The target is a TIR domain-containing protein from an unclassified member of the Acidobacteriota, and the sequence used here may be one domain of it. The binder is a nanobody, a single antibody domain that meets its target mainly through three loops, CDR1, CDR2 and CDR3. Structures and outcomes alike are computed, not measured: each predicted change in binding reflects how favorably a structure prediction model rated that mutant's interface. Whether any of these designs binds in reality is unknown.

Target sequence: MQVFLSYAPSDEAFAKALSSQLTRRGLSVWSPGEEVLPGDNVWLRIGEALKNSRAMIVLVSPDSMRSENVRREIEYALGQPNYEGRLFPVQVRPTNDIPWVLRRFKTFDARQSAAKVSESIVNALSQVA

Starting nanobody: EVQLVESGGGLVQAGGSLRLSCAASGRTDLILFMGWFRQAPGKERTFVARIFFIWGFKYYADSVKGRFTISRDNAKNTVYLQMNSLKPEDTAIYYCAARRFSLDSPNKDYWGQGTQVTVSS

Here is the predicted structure of the unmutated complex.
Amino acid sequence: MQVFLSYAPSDEAFAKALSSQLTRRGLSVWSPGEEVLPGDNVWLRIGEALKNSRAMIVLVSPDSMRSENVRREIEYALGQPNYEGRLFPVQVRPTNDIPWVLRRFKTFDARQSAAKVSESIVNALSQVA
Amino acid sequence: EVQLVESGGGLVQAGGSLRLSCAASGRTDLILFMGWFRQAPGKERTFVARIFFIWGFKYYADSVKGRFTISRDNAKNTVYLQMNSLKPEDTAIYYCAARRFSLDSPNKDYWGQGTQVTVSS
Repeated sequence: MQVFLSYAPSDEAFAKALSSQLTRRGLSVWSPGEEVLPGDNVWLRIGEALKNSRAMIVLVSPDSMRSENVRREIEYALGQPNYEGRLFPVQVRPTNDIPWVLRRFKTFDARQSAAKVSESIVNALSQVA
Repeated sequence: EVQLVESGGGLVQAGGSLRLSCAASGRTDLILFMGWFRQAPGKERTFVARIFFIWGFKYYADSVKGRFTISRDNAKNTVYLQMNSLKPEDTAIYYCAARRFSLDSPNKDYWGQGTQVTVSS
């Protein structure tokens, strides 16, 4: 199962740690910062990854909630049938800008560590799938 | 339950304009997006435009970009489709659609009854 990891550049350190932990647990993780190469058409690569993924992890912070790219990625996941029930917000920094739809999902807390969050997400995916 | 009522269809000459409206009523909380699809005689229903309610991003089929504009009146749970530079190939029944979020069951799609748009040459 491919998982799309959506985050703002300022949250990259946690994104990398979480991606590493998820990969160790057998998930295929796609993120724009690691998968888009120089010379790529950035939107084509992101669009293909969004179509191929079956779940999304969103790192929630003031920066990501104001990011046009993160916002468009969230809306894509909400509009595609293959993502229903598999959207996992992870709070990495506090923010008041969380839209109502994300509040309907269980939110994970980065303060627990990338390893603990990764374990919790994998368990949640096993229950949904 | 969400009820969708379209209005604004009709007959217009090529090059003309129409504005479609779709009013949502009933359980209109948690609507993720509303949009428009169309079905020409003997063809499958195809996507025209949608607007997401979270941040208001708009999406269009390539065949209508630059001619059609989707918009929303948040206070009335109403979306509009402004159709300019109409062509005979835009002739179809236009359906309003909405998707409502549900955590405990699959997200649900709702459809209006449709409104006829006929563009004469």

Binder residues are numbered sequentially along the chain shown, not by an antibody scheme. In the starting model, the nanobody sat across a largely helical surface of the target. From CDR1, Leu30 lay against target residues Trp100 and Arg104, and Leu32 met target Trp100. CDR2 supplied most of the aromatic surface. Phe52 touched target Glu75, and Phe57 covered target residues Glu68, Arg71, Arg72 and Glu75. Trp55 lay against target residues Arg71, Ile74, Glu75 and Pro99, while its backbone hydrogen-bonded to target Glu75. Ile54 met target residues Pro99 and Val101. In CDR3, Phe101 contacted target residues Trp100, Val101, Arg104 and Phe105, the Arg99 side chain hydrogen-bonded to the backbone of target Gly79, and Asn107 bonded to target Glu84. This design was the first incumbent, the running best against which each mutant was compared.

The first mutant carried three mutations: phenylalanine 53 to leucine and isoleucine 54 to proline in CDR2, and serine 102 to arginine in CDR3. Ile54 touched target residues Pro99 and Val101, whereas Phe53 and Ser102 had no lasting contact with the target. Predicted affinity fell, and the incumbent stayed. Pro54 made only slight contact with target residues Trp100 and Val101, and Trp55 lost both its backbone hydrogen bond and its side-chain contact with target Glu75. Phe101 also lost target Trp100. Yet Phe33 gained target residues Glu75 and Gly79, and Phe52 gained target Leu78. With contacts both lost and gained, the model does not settle which mutation was responsible.

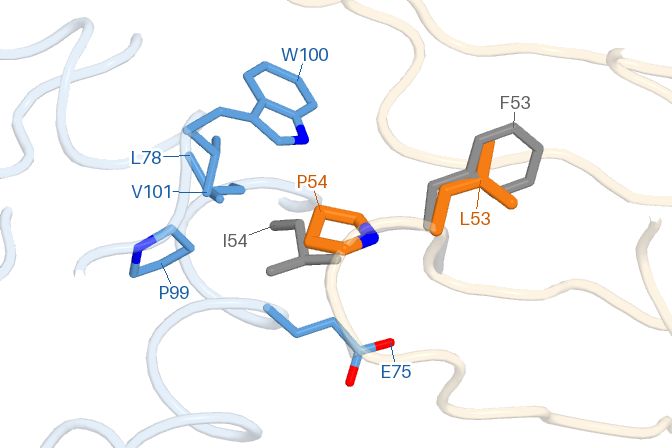
Phenylalanine 53 to leucine and isoleucine 54 to proline, with old side chains gray, new ones orange, and target residues Glu75, Leu78, Pro99, Trp100 and Val101 blue. The close-ups each come from a single predicted structure, whose polar contacts are dashed; a bond that most other predictions lack is treated as absent in the text.

The next mutant tested a single mutation in CDR1, leucine 30 to serine. Leu30 was a greasy side chain resting on target residues Trp100 and Arg104. Predicted binding was essentially unchanged, so the incumbent was kept. Ser30 still met target Trp100 but no longer Arg104, while the neighboring Leu32 picked up target Leu78. That small exchange may have balanced out, suggesting that this position did not depend on a large hydrophobic side chain.

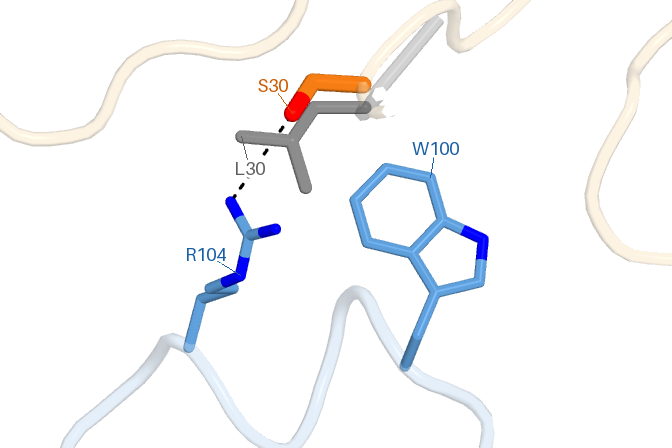
Leucine 30 to serine, shown near target residues Trp100 and Arg104.

Attention then moved to CDR2, with tryptophan 55 to histidine as the only mutation. Trp55 spread over target residues Arg71, Ile74, Glu75 and Pro99, and its backbone hydrogen-bonded to target Glu75. Predicted affinity dropped sharply, and the incumbent remained in place. The model gave no reliable placement for His55, so its new contacts cannot be read. Histidine is smaller and more polar than tryptophan, and probably could not replace so broad a hydrophobic surface.

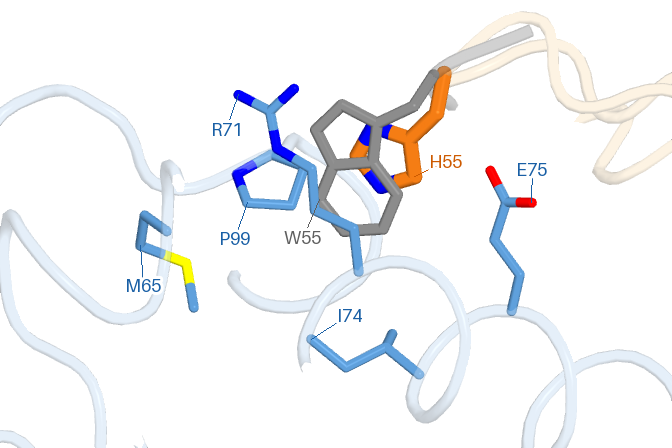
Tryptophan 55 to histidine, with the mutant laid onto the earlier design's pose near target residues Met65, Arg71, Ile74, Glu75 and Pro99.

In CDR3, leucine 103 to glycine was tried alone. Leu103 made only fleeting contact with target Arg104. Predicted binding was about the same, and the incumbent was retained. Gly103 had no lasting target contact. The likely reason is simple: the leucine side chain had been contributing little, so there was little to lose.

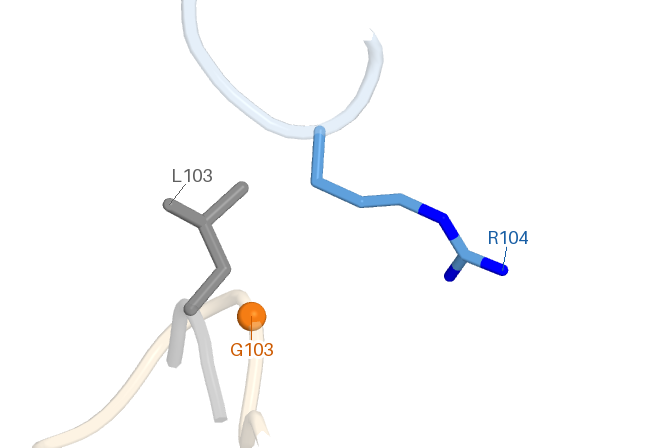
Leucine 103 to glycine, shown near target Arg104.

A broader mutant combined isoleucine 31 to leucine in CDR1 with three mutations in CDR2: phenylalanine 52 to aspartate, phenylalanine 57 to leucine and tyrosine 59 to phenylalanine. Phe52 touched target Glu75, and Phe57 covered target residues Glu68, Arg71, Arg72 and Glu75. Ile31 grazed target Trp100, and Tyr59 grazed target residues Arg72 and Glu75. Predicted affinity decreased, leaving the incumbent in place. No trustworthy new contacts were available. Aspartate 52 would have brought a negative charge toward the negative target Glu75, a plausible penalty, but the four mutations were not separated.

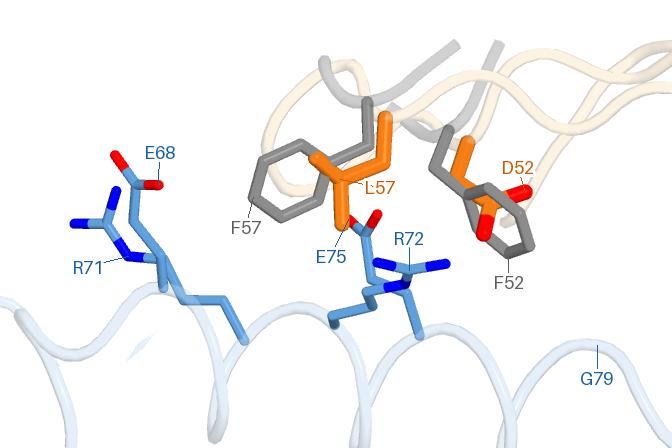
Phenylalanine 52 to aspartate and phenylalanine 57 to leucine, shown near target residues Glu68, Arg71, Arg72, Glu75 and Gly79.

Another mutant joined leucine 30 to arginine in CDR1, isoleucine 54 to proline in CDR2 and aspartate 104 to leucine in CDR3. Leu30 rested on target residues Trp100 and Arg104, Ile54 on target residues Pro99 and Val101, and Asp104 had no lasting contact. Predicted binding was reduced, and the incumbent did not change. The new arrangement could not be modelled with confidence. Arginine 30 would have placed a positive charge near the positive target Arg104, so repulsion may have contributed, though the mutations came as a set.

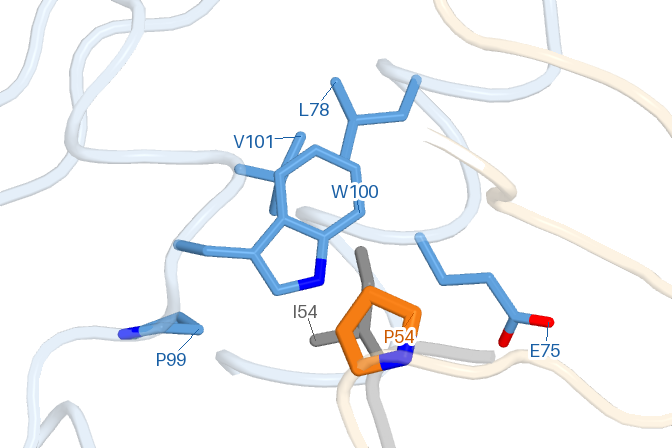
Isoleucine 54 to proline, shown near target residues Glu75, Leu78, Pro99, Trp100 and Val101.

Leucine 32 to phenylalanine was then tested on its own in CDR1. Leu32 lay against target Trp100, and the mutation kept the position hydrophobic while adding an aromatic ring. Predicted affinity fell steeply, so the incumbent was carried forward. The model offered no dependable view of Phe32. The larger side chain may simply not have fit where leucine did.

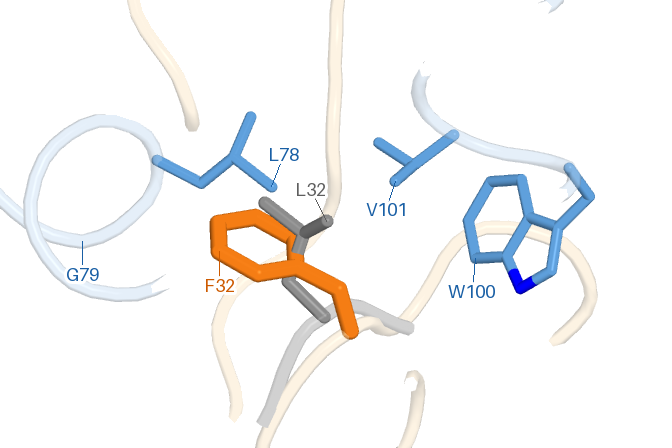
Leucine 32 to phenylalanine, shown near target residues Leu78, Gly79, Trp100 and Val101.

The following mutant changed all three loops: leucine 30 to phenylalanine, phenylalanine 52 to isoleucine, phenylalanine 57 to tryptophan and arginine 99 to glutamine. Leu30 met target residues Trp100 and Arg104, Phe52 met target Glu75, and Phe57 covered target residues Glu68, Arg71, Arg72 and Glu75. The Arg99 side chain hydrogen-bonded to the backbone of target Gly79. Predicted binding was greatly reduced, and the incumbent held. Its new contacts were too uncertain to interpret. Tryptophan 57 is bulkier than phenylalanine and may have been poorly accommodated, but no single mutation can be blamed.

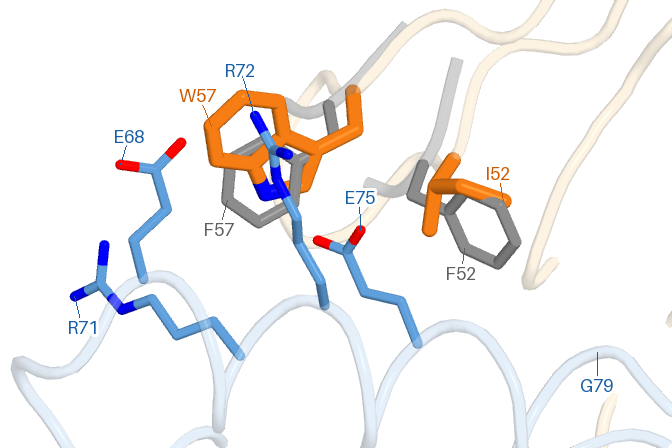
Phenylalanine 52 to isoleucine and phenylalanine 57 to tryptophan, shown near target residues Glu68, Arg71, Arg72, Glu75 and Gly79.

Next came phenylalanine 33 to valine in CDR1, with arginine 99 to lysine and phenylalanine 101 to serine in CDR3. Phe33 just reached target Gly79, and Arg99 hydrogen-bonded to that residue's backbone. Phe101 lay against target residues Trp100, Val101, Arg104 and Phe105. There was a large fall in predicted affinity, and the incumbent stood. No new contacts could be assigned reliably. Serine 101 is small and polar, so losing the broad phenylalanine surface is a likely contributor, although the other two mutations were present as well.

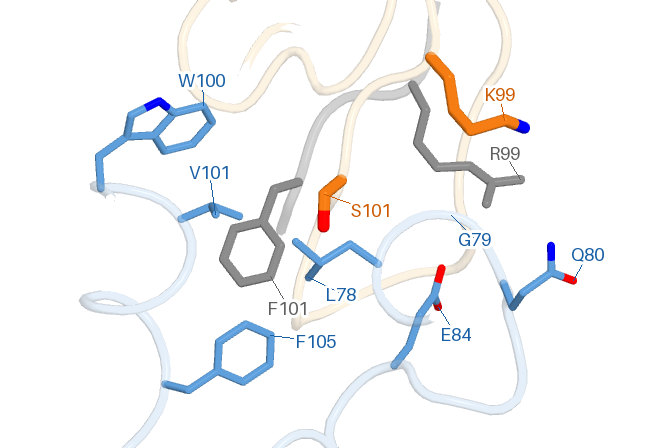
Arginine 99 to lysine and phenylalanine 101 to serine, shown near target residues Leu78, Gly79, Gln80, Glu84, Trp100, Val101 and Phe105.

Still working from the starting design, a mutant combined leucine 30 to glutamate and phenylalanine 33 to tyrosine in CDR1 with arginine 100 to glutamate in CDR3. Leu30 touched target residues Trp100 and Arg104, Phe33 only brushed target Gly79, and the binder's Arg100 had no lasting target contact. Predicted affinity rose, and this mutant became the new incumbent. Glu30 kept both target contacts and added a salt bridge with target Arg104. Tyr33 still only brushed target Gly79, and Glu100 remained without a lasting contact. The opposite charges at Glu30 and target Arg104 may have helped, but the gain belongs to the set of three.

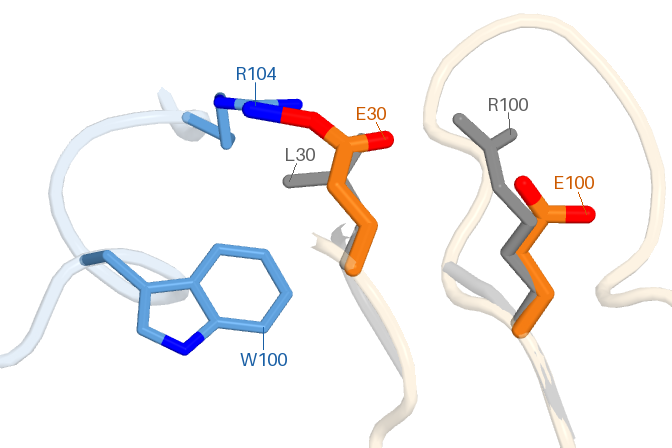
Leucine 30 to glutamate and arginine 100 to glutamate, shown near target residues Trp100 and Arg104.

On this incumbent, isoleucine 54 to proline was tested by itself. Ile54, in CDR2, lay against target residues Pro99 and Val101. Predicted binding was improved, and the mutant replaced the incumbent. Pro54 kept target Val101 but lost Pro99. Trp55 gave up its backbone hydrogen bond and its contact with target Glu75, and Phe57 also released Glu75. In exchange, Tyr33 now hydrogen-bonded to and contacted target Glu75, and Tyr59 contacted it too. The tyrosine at position 33 may explain why proline fared better here than in the earlier sets: phenylalanine has no hydroxyl with which to form such a bond.

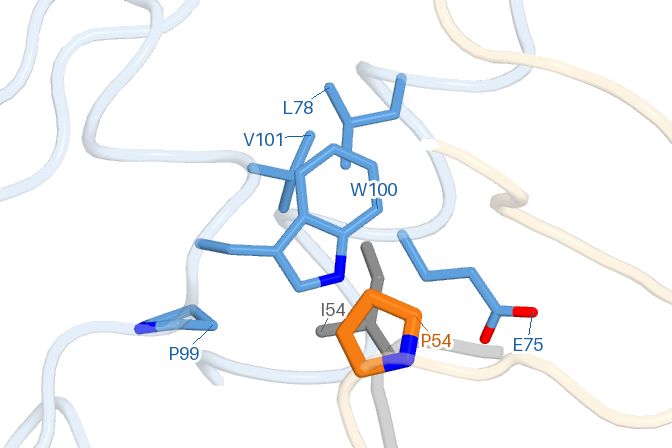
Isoleucine 54 to proline in the Tyr33 background, shown near target residues Glu75, Leu78, Pro99, Trp100 and Val101.

The new incumbent was then given isoleucine 31 to leucine and tyrosine 33 to arginine in CDR1, and tyrosine 59 to glutamate in CDR2. Ile31 made slight contact with target Trp100. Tyr33 hydrogen-bonded to and contacted target Glu75, while Tyr59 hydrogen-bonded to target residues Arg72 and Glu75 and also lay against Glu75. Predicted affinity fell heavily, and the incumbent was unchanged. The mutant's contacts could not be placed with confidence. Both tyrosines offered a ring plus a hydroxyl, and losing that combination may have hurt, but the set does not show which change mattered most.

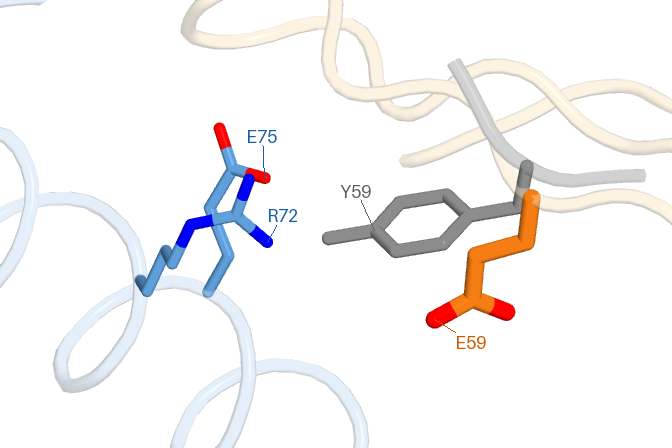
Tyrosine 59 to glutamate, shown near target residues Arg72 and Glu75.

A different set paired isoleucine 31 to leucine in CDR1 with proline 54 to methionine and tryptophan 55 to phenylalanine in CDR2. Ile31 grazed target Trp100, Pro54 met target Val101, and Trp55 lay against target residues Arg71, Ile74 and Pro99. Predicted binding was far weaker, and the incumbent survived. The model did not give a clear new interface. Phenylalanine 55 is aromatic but smaller than tryptophan, so it may have covered too little of the target, with the usual caution that three mutations came together.

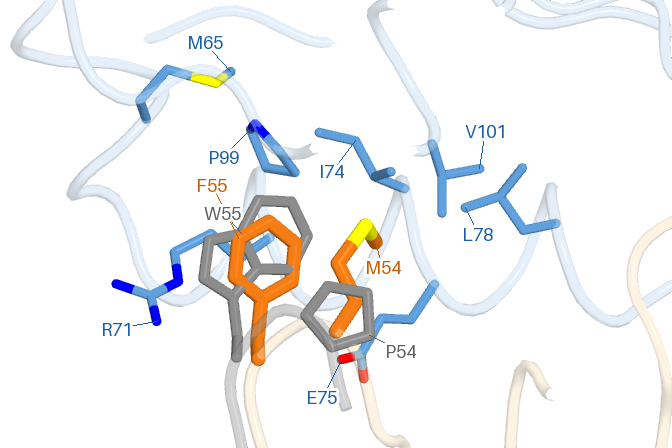
Proline 54 to methionine and tryptophan 55 to phenylalanine, shown near target residues Met65, Arg71, Ile74, Glu75, Leu78, Pro99 and Val101.

The next set held aspartate 29 to asparagine and leucine 32 to tryptophan in CDR1, with leucine 103 to phenylalanine in CDR3. Asp29 lightly touched target Trp100, Leu32 met target residues Trp100 and Val101, and Leu103 now lay against target Phe105. Predicted affinity decreased markedly, and the incumbent persisted. Its new contacts were not reliable enough to describe. Tryptophan 32 is much larger than leucine, so crowding is a reasonable suspicion, though not one this set can isolate.

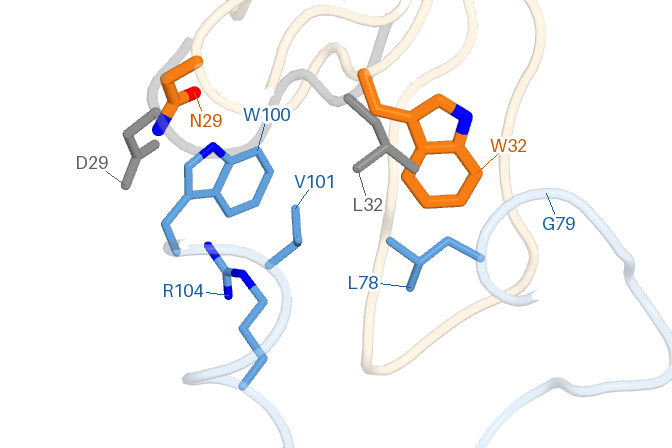
Aspartate 29 to asparagine and leucine 32 to tryptophan, shown near target residues Leu78, Gly79, Trp100, Val101 and Arg104.

Four mutations then arrived together: glutamate 30 to serine in CDR1, phenylalanine 53 to leucine in CDR2, and serine 102 to arginine and aspartate 104 to leucine in CDR3. Glu30 touched target residues Trp100 and Arg104 and formed a salt bridge with Arg104. The other three positions had no lasting target contact. Predicted affinity increased, and this mutant became the incumbent. Ser30 kept target Trp100 and exchanged the salt bridge for a hydrogen bond to target Arg104. Leu53, Arg102 and Leu104 stayed clear of the target, while Pro54 loosened its hold on target Val101. These contacts do not explain the gain, and it cannot be assigned to one mutation.

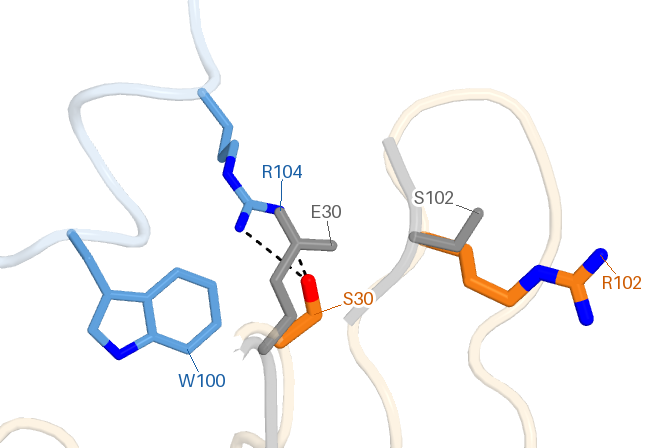
Glutamate 30 to serine and serine 102 to arginine, shown near target residues Trp100 and Arg104.

From there, a mutant carried serine 30 to glutamate and tyrosine 33 to phenylalanine in CDR1, proline 54 to isoleucine in CDR2 and glutamate 100 to arginine in CDR3. Ser30 met target Trp100 and hydrogen-bonded to target Arg104, Tyr33 hydrogen-bonded to and contacted target Glu75, and Pro54 lightly touched target residues Pro99, Trp100 and Val101. Glu100 had no lasting contact. Predicted binding was strongly reduced, so the incumbent was kept. Glu30 formed its salt bridge with target Arg104, Ile54 lay against target residues Pro99 and Val101, and Trp55 and Phe57 regained target Glu75, Trp55 also through a backbone hydrogen bond. But Phe33 lost lasting contact, and Tyr59 lost its hydrogen bond and contact with Glu75. Losing the Tyr33 hydroxyl may have contributed, though the set leaves the shares unknown.

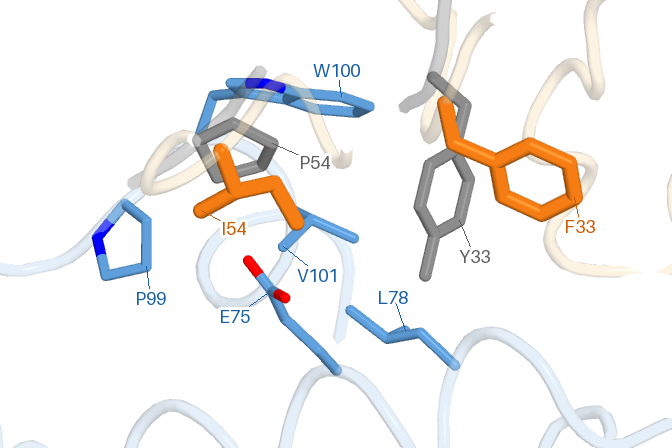
Tyrosine 33 to phenylalanine and proline 54 to isoleucine, shown near target residues Glu75, Leu78, Pro99, Trp100 and Val101.

The overall best was therefore the mutant that brought in Ser30, Leu53, Arg102 and Leu104 on top of Tyr33, Pro54 and Glu100. Its predicted affinity was far higher than that of the starting design, and its modelled interface was confident.

Best design: EVQLVESGGGLVQAGGSLRLSCAASGRTDSILYMGWFRQAPGKERTFVARIFLPWGFKYYADSVKGRFTISRDNAKNTVYLQMNSLKPEDTAIYYCAAREFRLLSPNKDYWGQGTQVTVSS

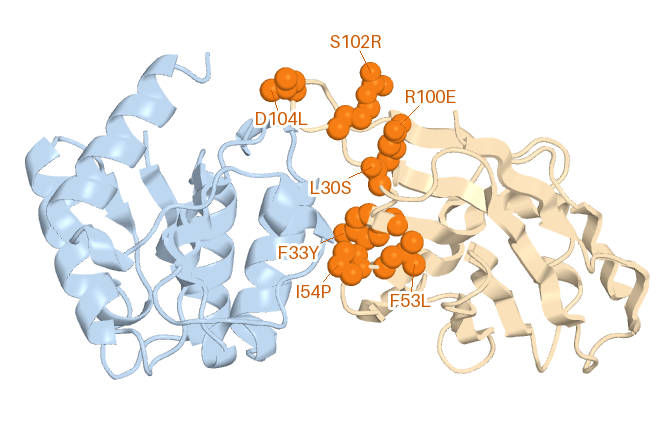
The whole final complex, with the target pale blue, the binder pale orange, and the side chains that differ from the start shown as orange spheres.

What this target wants, as far as the predictions go, is a broad hydrophobic and aromatic surface with polar groups in a few chosen places. The clearest lessons come from single mutations. At position 55 the predictions favor tryptophan against target residues Arg71, Ile74 and Pro99: histidine alone was much worse, and phenylalanine also failed within a set. At position 32 they favor leucine beside target residues Leu78, Trp100 and Val101. Phenylalanine alone was much worse, and tryptophan fell within a set, so larger aromatics are best avoided there.

Tyrosines at 33 and 59 suit target Glu75, with Tyr59 also reaching target Arg72, although their replacements were only tested in sets. Proline 54 was favored by itself once Tyr33 was present, but not in the earlier sets that had Phe33, so its value seems to depend on its surroundings. Phenylalanines at 52, 57 and 101 look worth keeping for their contacts, with the same reservation that no change there was tested alone.

Position 30 is more forgiving. Serine matched leucine in the starting design, and both glutamate and serine appeared in improved sets. The predictions favor a small or acidic polar residue near target Arg104, while arginine is a doubtful choice. Position 103 tolerated glycine at the start, but that was not retested after Leu103 came to rest on target Phe105. Leu53, Glu100, Arg102 and Leu104 belong to the best design without lasting target contact, so their individual worth remains open.